Q: The target is holo-[acyl-carrier-protein] synthase from a Marinimicrobia bacterium: MIFVGTDIVPINRIEKLIKEKGTHFLNHVFTKLEQNICDGKNSPSIHYSGKFAAKEAVKKALLSAKSFPHIPVKSIVIQNDTDGTPVVQIVKDEIIYKQLIVSISHAGEYATATAILELE

The starting antibody Fv is: VH: QVQLVESGGGSVQPGRSLRLSCEASGFTYDLDISHWVRQPPGKGLEWVSSINLVLDTIAYADSVKGRFTISRDNARNSLYLQMNSLRLEDTAFYYCAKRVYLPGPVNKIESYWGQGTLVTVSS VL: QSVLTQPPSASGTPGQRVTISCSGSSSNPNLEIVYWYQQLPGTAPKLLIYRASSRASGVPDRFSGSRSGTSASLAISGLRSEDEADYYCAAYDRSNDAVLVFGTGTKVTVL

Backbone model:
Amino acid sequence: MIFVGTDIVPINRIEKLIKEKGTHFLNHVFTKLEQNICDGKNSPSIHYSGKFAAKEAVKKALLSAKSFPHIPVKSIVIQNDTDGTPVVQIVKDEIIYKQLIVSISHAGEYATATAILELE
Amino acid sequence: QVQLVESGGGSVQPGRSLRLSCEASGFTYDLDISHWVRQPPGKGLEWVSSINLVLDTIAYADSVKGRFTISRDNARNSLYLQMNSLRLEDTAFYYCAKRVYLPGPVNKIESYWGQGTLVTVSS
Amino acid sequence: QSVLTQPPSASGTPGQRVTISCSGSSSNPNLEIVYWYQQLPGTAPKLLIYRASSRASGVPDRFSGSRSGTSASLAISGLRSEDEADYYCAAYDRSNDAVLVFGTGTKVTVL
């Protein structure tokens, strides 16, 4: 059975959260690994926004499956494979799925992501 | 090739200190939970301490709280256990273990263990 | 702290099926995601089963895991002499997933 989640995020909203809340926001939502990746980019806010959208898209896909409704977004870790394709790992053992994939895009003032979740 | 290598074991008197090290090599993943697990000679496995690098959480067994400290050096990819105020009952093989979440569309786990280092506490 | 109880021993002849239980005193630790480890004599533990029923890489399908309520089970079908080892269940605390609990261990003997 397949479930879909999507999210769209204003990049300015993420910039504002980082400016106003700083490490409180970053450490709540992102792992140190994710922060190191984003901070190494020319435009960190675009990359933070993309990962945020991806985490929210995954959470929505899980909610649509009526499974694990209160998962910390920090445990939904977004990385890239060797080809630069976004990959997701959920660091919570009780979350079991056949397949989970994400796609991330940004244009203008927005970042967006889609998650596809396949359950057994 | 993934390896975990423990060091720092030895014989000490009660009340003394030891520092165990675990050097990890061959890992391409940073999504792990690291553990120290001990096994007294001829007895079962006993969890000692964990550090979850994803969620930034640390936990200790009640028997070692206040005496043992787990830490990690990410630059050296090393895990440590500082053992203070050692007691006779701390005598055991000490294993370093990692549980790793693998990249890919399937949420798969791998488990890696070192071969252990012996700590003997005796008068 | 929470305790996971296993029988101290189990035995069978080659080709038989052996089952090992793992039970908690309450709903904690979380046996829905139990781990099973094999420890051959003089070696470090090796993961067999994770998330109650998923086999680790390289583990033969004659090893299987199951759970029901506050109990979990490891089954070894087609018992072989190389399966003679100590077996441990393990589970994380429901409220603190950094806290790990090992079972008391089961020595499996092949007769």
């Amino acid at each position: 059975m397949i479930f879909v989640g999507t999210d769209i995020v204003p990049i300015n909203r993420i910039e504002k959260l980082i400016k106003e809340k700083g490490t409180h926001f970053l450490n709540h939502v992102f792992t140190k690994l994710e922060q190191n990746i984003c901070d190494g980019k020319n435009s960190p806010s675009i990359h933070y926004s993309g990962k945020f959208a991806a985490k929210e898209a995954v959470k929505k896909a899980l909610l649509s499956a009526k499974s694990f409704p209160h998962i910390p977004v920090k445990s939904i870790v977004i990385q890239n494979d060797t080809d630069g394709t976004p990959v997701v790992q959920i660091v919570k053992d009780e979350i079991i799925y056949k397949q989970l994939i994400v796609s991330i895009s940004h244009a203008g003032e927005y970042a967006t992501a889609t998650a596809i979740l396949e359950l057994e | 090739q993934v390896q975990l290598v423990e060091s720092g074991g030895g014989s000490v008197q009660p009340g003394r200190s030891l520092r165990l090290s675990c050097e990890a090599s061959g890992f391409t993943y940073d999504l792990d939970i690291s553990h120290w697990v001990r096994q007294p000679p001829g007895k079962g496995l006993e969890w000692v301490s964990s550090i979850n690098l994803v969620l930034d959480t640390i936990a200790y067994a009640d028997s070692v709280k206040g005496r043992f400290t787990i830490s990690r050096d990410n630059a050296r990819n090393s895990l440590y256990l500082q053992m203070n105020s050692l007691r006779l009952e701390d005598t055991a093989f000490y294993y370093c273990a990692k549980r790793v979440y693998l990249p890919g569309p399937v949420n798969k786990i791998e488990s890696y263990w070192g071969q252990g280092t012996l700590v003997t506490v005796s008068s | 702290q929470s305790v996971l109880t296993q029988p101290p021993s189990a035995s069978g002849t080659p080709g038989q099926r052996v089952t090992i239980s793992c039970s908690g005193s309450s709903s904690n630790p979380n046996l829905e995601i139990v781990y099973w480890y094999q420890q051959l004599p003089g070696t470090a533990p090796k993961l067999l089963i994770y998330r109650a029923s998923s086999r680790a890489s390289g583990v033969p399908d004659r090893f299987s895991g199951s759970r029901s309520g506050t109990s979990a089970s490891l089954a070894i079908s087609g018992l072989r002499s190389e399966d003679e080892a100590d077996y441990y269940c393990a589970a994380y605390d429901r409220s603190n997933d950094a806290v790990l609990v090992f079972g008391t261990g089961t020595k499996v003997t092949v007769l």

Where do they meet?

A: Mainly along the target's strand and loop from Gln89 to Leu100, and nearby from Lys74 to Gln79. Numbering is sequential along each chain, and residues without a heavy-chain or light-chain label are the target's. Every structure and binding effect described here is computed, not measured.

Q: What does heavy-chain R99F with light-chain D97K do?

A: The old residues form salt bridges with Asp93 and Lys92, respectively. Predicted binding is about the same, so the start remains the current lead. Both bridges disappear and the new lysine only grazes Glu94, suggesting neither is essential here.

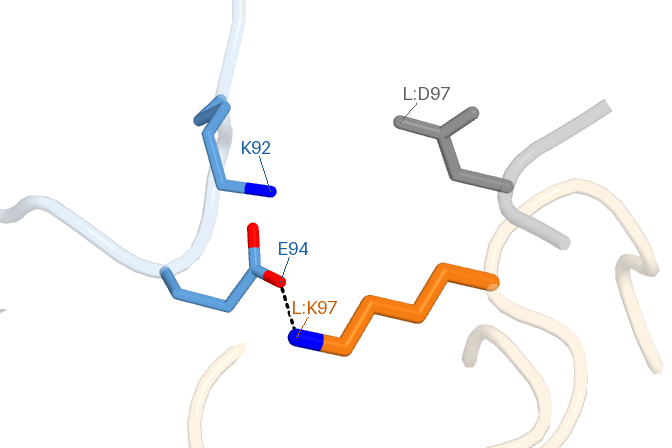
Light-chain D97K beside Lys92 and Glu94, with the old side chain gray, the new orange and target residues blue. In every panel, a dashed line is a polar contact in that particular model; the text goes by what most predictions agree on, which may be fewer bonds.

Q: And heavy-chain L55R with light-chain D97Y?

A: The leucine rests against Ser75, and the aspartate pairs with Lys92. This variant is expected to hurt. The tyrosine lies against Glu94, but the arginine finds no stable partner, so losing the Ser75 contact may be the cost.

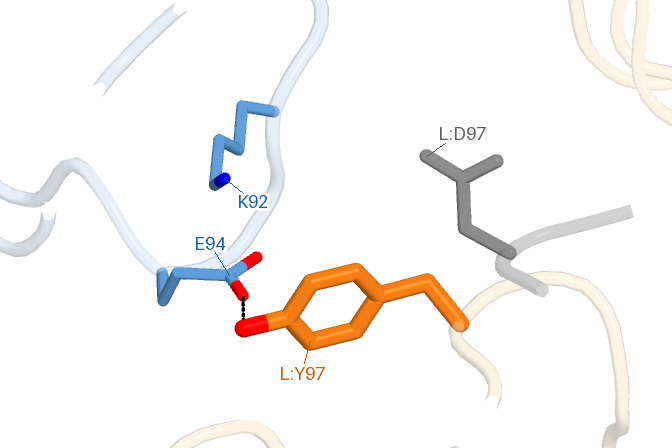
Light-chain D97Y with Lys92 and Glu94.

Q: What about light-chain Y92N/S95N?

A: In CDR-L3, the tyrosine skims Asp93 and the serine has no lasting contact. Little change is expected. The asparagines are just as peripheral, which probably explains why.

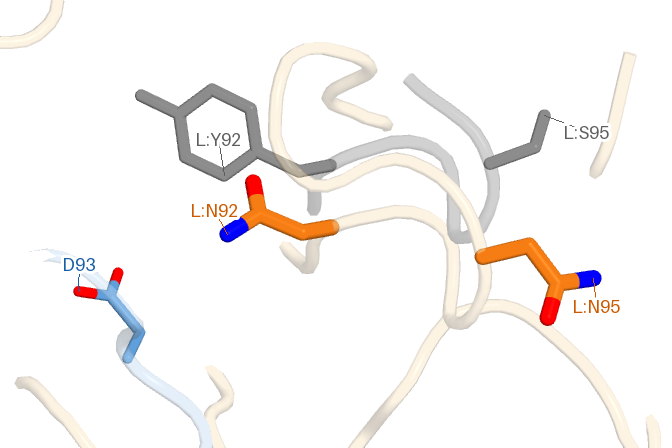
Light-chain Y92N/S95N with Asp93.

Q: Heavy-chain D30E/P105S?

A: The aspartate brushes Leu33, while the CDR-H3 proline packs against Gln99 and shares a backbone hydrogen bond with Leu100. The pair is expected to be neutral. The serine's contacts are looser, but the longer glutamate settles against Leu33, perhaps compensating.

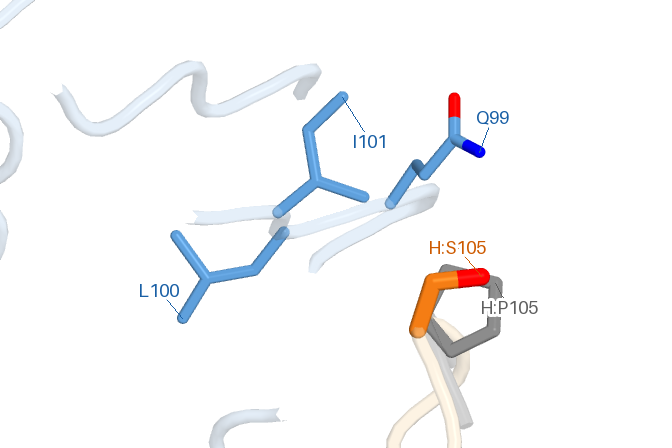
Heavy-chain P105S with Gln99, Leu100 and Ile101.

Q: How does heavy-chain V106R with light-chain Y35F fare?

A: The valine grazes Tyr97 and Lys98, and the tyrosine hydrogen-bonds to Asp93. Predicted binding holds steady. The arginine stays marginal and the phenylalanine packs against Asp93, so this hydroxyl seems dispensable.

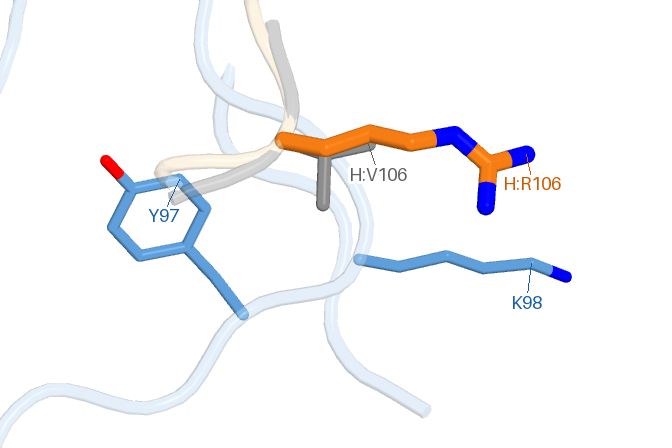
Heavy-chain V106R with Tyr97 and Lys98.

Q: And heavy-chain L55V with light-chain Y35L?

A: The originals contact Ser75 and Asp93, respectively. Again, no real change is expected. Valine preserves the Ser75 packing, while the new leucine loses contact with Asp93, apparently at little cost.

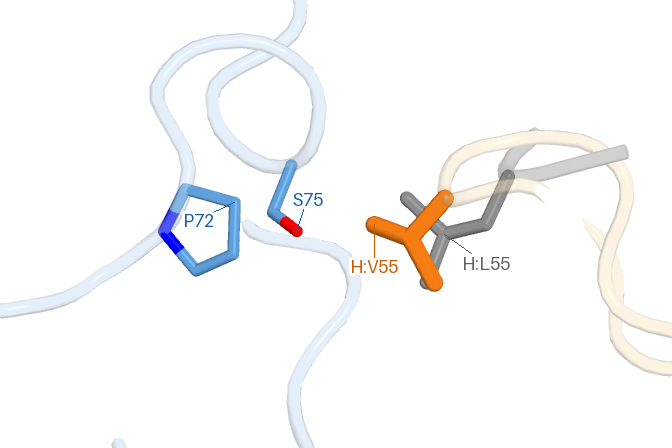
Heavy-chain L55V with Pro72 and Ser75.

Q: What of heavy-chain R99S with light-chain D97N?

A: These replace the salt-bridge partners of Asp93 and Lys92, and are expected neither to help nor to hurt. The serine has no stable contact, and the asparagine hydrogen-bonds to Glu94, possibly offsetting part of the loss.

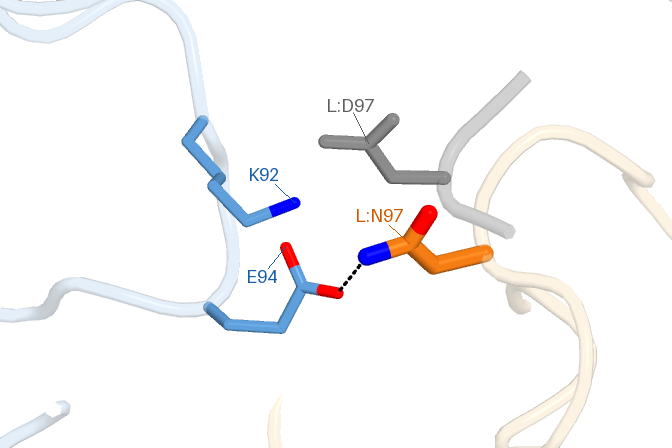
Light-chain D97N with Lys92 and Glu94, the old binder overlaid on the new pose.

Q: Heavy-chain P103R with light-chain Y92Q?

A: The proline only brushes Gln89, and the tyrosine Asp93. This variant is expected to help and becomes the current lead. The arginine reaches from CDR-H3 to hydrogen-bond with Gln79 and the Asn80 backbone, and heavy-chain Asp30 now packs against Leu33. Since the new glutamine stays peripheral, arginine's length and hydrogen-bond donors are the likelier cause, though no variant isolates them.

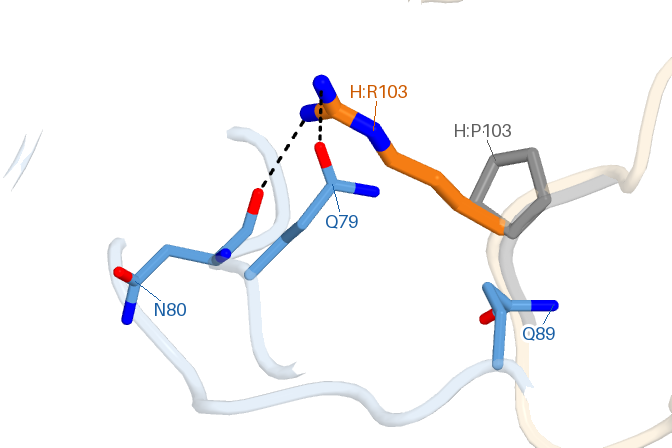
Heavy-chain P103R with Gln79, Asn80 and Gln89.

Q: From there, what does heavy-chain D56M/R103Q do?

A: The aspartate pairs with Lys74, and the arginine holds Gln79 and Asn80. Replacing them is expected to hurt. Methionine hardly meets Lys74, and glutamine lies against Val87 and Gln89 instead. Either lost polar anchor could be responsible.

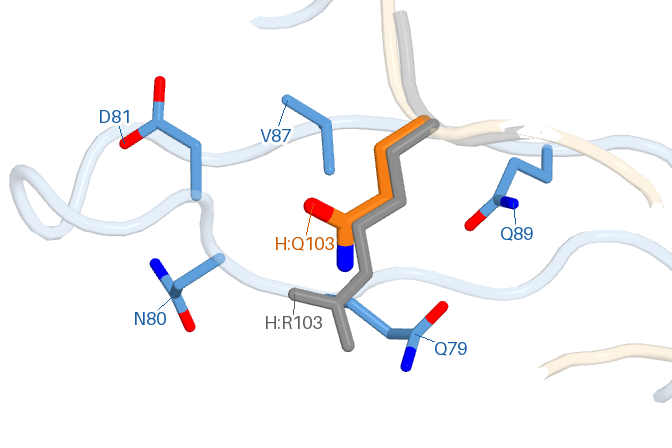
Heavy-chain R103Q with Gln79, Asn80, Val87 and Gln89.

Q: And heavy-chain Y101N with light-chain D97G?

A: The tyrosine covers Val91 and Asp93 and hydrogen-bonds to the latter; the aspartate pairs with Lys92. The expectation is that this hurts. The asparagine makes only a backbone hydrogen bond with Gln89, and glycine has no steady contact. Losing the Lys92 bridge is tolerated in other variants, which points to the missing ring and hydroxyl.

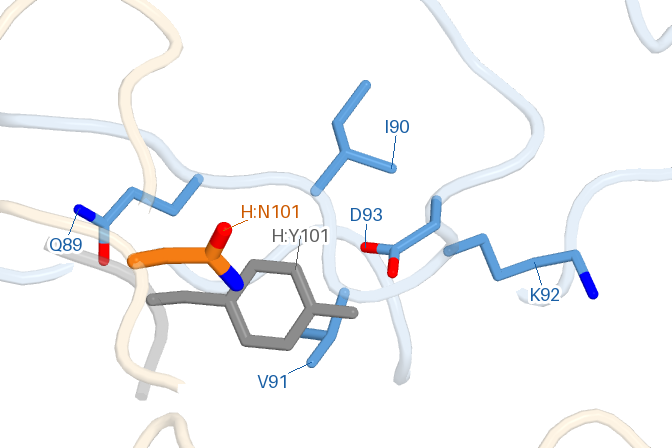
Heavy-chain Y101N with Gln89, Val91 and Asp93.

Q: What about heavy-chain V106T with light-chain I33T?

A: The valine skims Gln89 and Lys98, and the isoleucine rests on Asp93 and Glu94. Binding is expected to stay level. The light-chain threonine keeps that packing, and light-chain Asn30 gains a hydrogen bond to Glu94, perhaps balancing losses such as the salt bridge from light-chain Arg51 to Asp93.

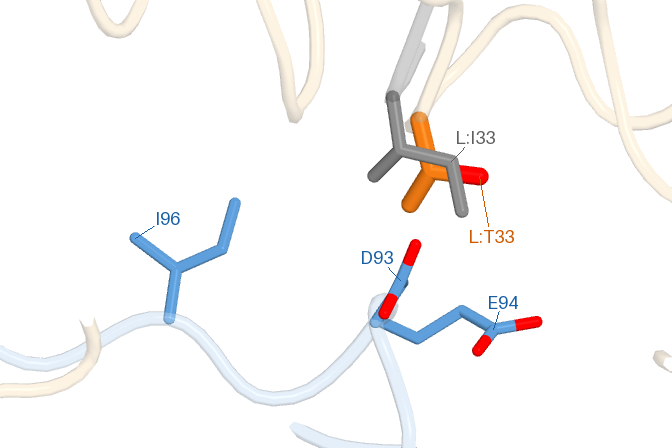
Light-chain I33T with Asp93, Glu94 and Ile96.

Q: Heavy-chain L53P/R99K?

A: In the current lead, the leucine has no lasting contact and the arginine only grazes Asp93. The pair is expected to help, making this the current lead. Lysine forms a salt bridge with Asp93, while heavy-chain Leu31 gains packing with Leu33, and heavy-chain Pro105 with Ile101. The smaller charged group may fit better, or the proline, itself without steady contact, may shape CDR-H2.

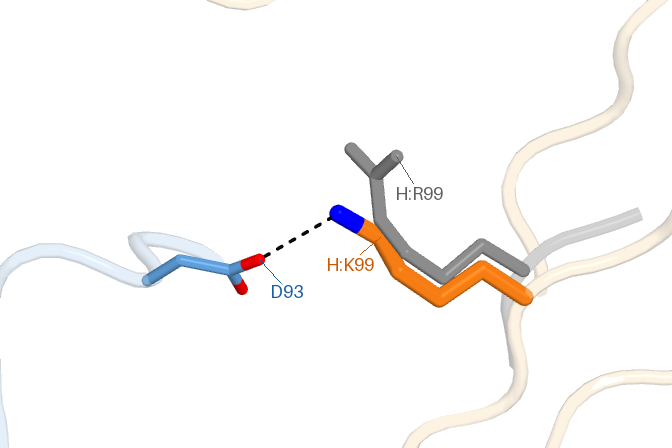
Heavy-chain R99K with Asp93.

Q: How about heavy-chain N52H/Y101F?

A: The asparagine brushes Val91; the tyrosine packs against Val91 and Asp93, hydrogen-bonding to Asp93 and, by its backbone, Gln89. These replacements are expected to hurt. Histidine stays marginal, and phenylalanine keeps everything except the Asp93 hydrogen bond, suggesting the hydroxyl matters.

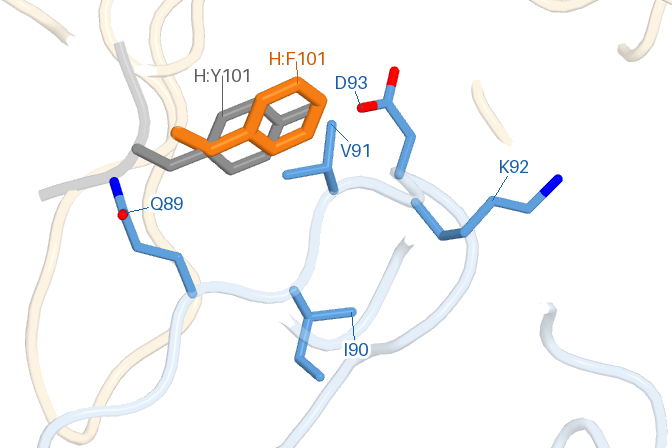
Heavy-chain Y101F with Gln89, Val91 and Asp93.

Q: And heavy-chain L31Y/N107H?

A: The CDR-H1 leucine sits among Leu33, Val77 and Gln89, while the asparagine bonds to the Ile95 backbone and leans on Tyr97. This is expected to hurt. Yet the tyrosine adds a hydrogen bond to Thr31, and the histidine one to the Ile90 backbone. Their bulk may displace other contacts, since heavy-chain Leu55 leaves Ser75 and light-chain Arg51 loses its Asp93 bridge.

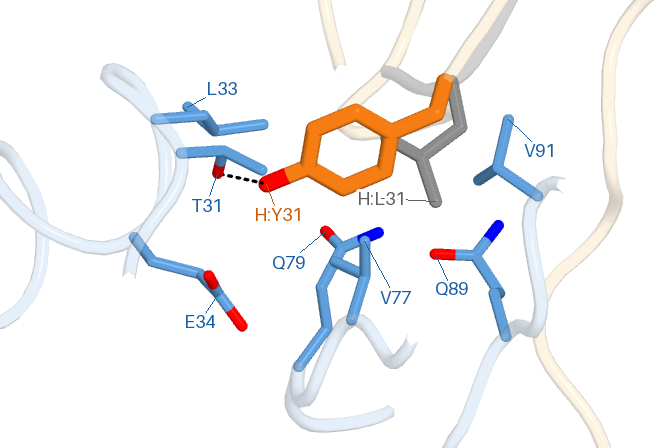
Heavy-chain L31Y with Thr31, Leu33, Val77 and Gln79.

Q: Heavy-chain Y101D with light-chain R51H?

A: Both old residues grip Asp93, the tyrosine also touching Val91 and the arginine Ile96. This variant is expected to hurt badly. The new aspartate merely grazes Gln89, and histidine offers Asp93 hydrogen bonds in place of a salt bridge. The bridges from heavy-chain Asp56 and heavy-chain Lys99 also vanish. Adding negative charge and removing positive charge beside an acidic loop plausibly unsettles the interface.

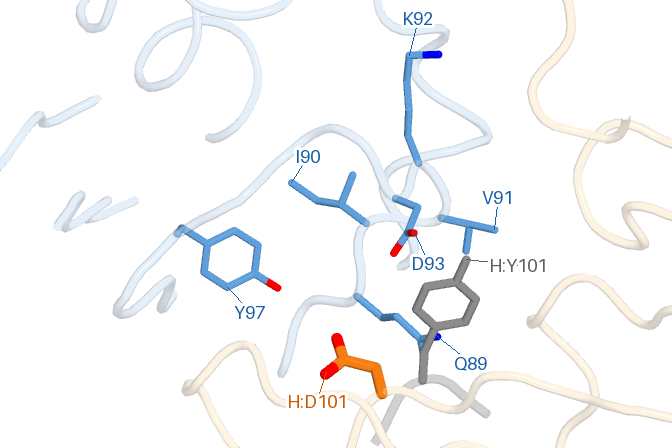
Heavy-chain Y101D with Gln89, Val91, Asp93 and Tyr97.

Q: What does heavy-chain L31F with light-chain Y35L do?

A: The leucine contacts Leu33, Val77 and Gln89, and the tyrosine bonds to Asp93. Together the replacements are expected to hurt. Phenylalanine additionally reaches Thr31 and Gln79, but the new leucine loses Asp93, and the Ser75 packing and light-chain Arg51 bridge go again. Light-chain Y35L is tolerated in an earlier variant, so the bulky ring is the stronger suspect.

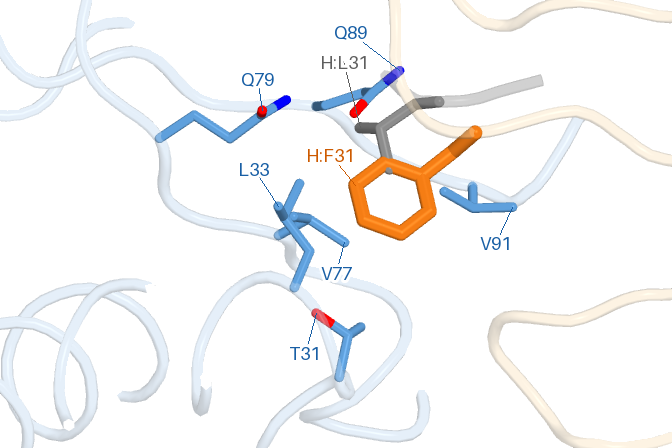
Heavy-chain L31F with Thr31, Leu33, Val77, Gln79 and Gln89.

Q: And heavy-chain L31I/L55P?

A: One leucine occupies that same patch, and the other rests on Ser75. Here too, the change is expected to hurt. Isoleucine keeps Val77 but trades Leu33 and Gln89 for Val91, and proline scarcely reaches Ser75. Altered branching or a constrained CDR-H2 could explain it.

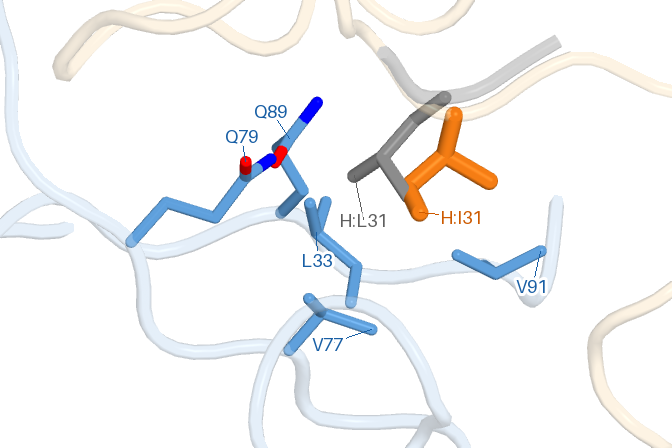
Heavy-chain L31I with Leu33, Val77, Gln89 and Val91.

Q: Which design comes out best overall?

A: The one carrying heavy-chain L53P/R99K/P103R and light-chain Y92Q. It is predicted to bind better than the start, with moderate confidence in its modelled interface: VH: QVQLVESGGGSVQPGRSLRLSCEASGFTYDLDISHWVRQPPGKGLEWVSSINPVLDTIAYADSVKGRFTISRDNARNSLYLQMNSLRLEDTAFYYCAKKVYLRGPVNKIESYWGQGTLVTVSS VL: QSVLTQPPSASGTPGQRVTISCSGSSSNPNLEIVYWYQQLPGTAPKLLIYRASSRASGVPDRFSGSRSGTSASLAISGLRSEDEADYYCAAQDRSNDAVLVFGTGTKVTVL

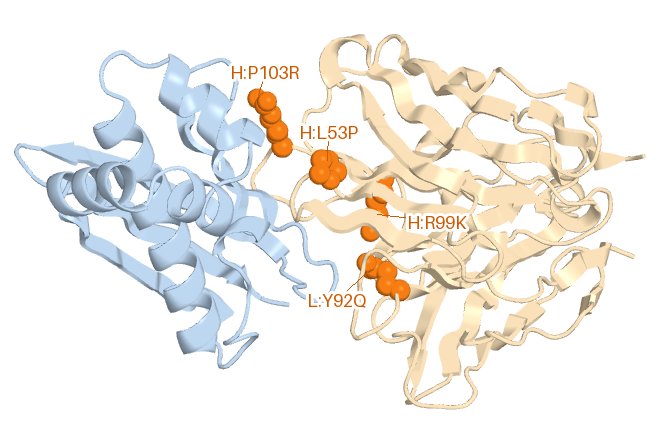
The final complex, with the target pale blue, the binder pale orange and side chains that differ from the start as orange spheres.

Q: So what does this target want from a binder?

A: The predictions favor positive charges and hydrogen-bond donors around Asp93: heavy-chain Lys99, light-chain Arg51 and especially heavy-chain Tyr101, with both ring and hydroxyl. They also favor a long donor at heavy-chain 103 reaching Gln79 and Asn80, an acid at heavy-chain 56 facing Lys74, leucine at heavy-chain 31, and leucine or valine at heavy-chain 55. Heavy-chain 106 and light-chain 92 appear permissive.

They disfavor added negative charge near Asp93, aromatic bulk at heavy-chain 31 despite its extra contacts, and arginine or proline at heavy-chain 55. Because the replacements come in pairs, each single-position preference remains an inference.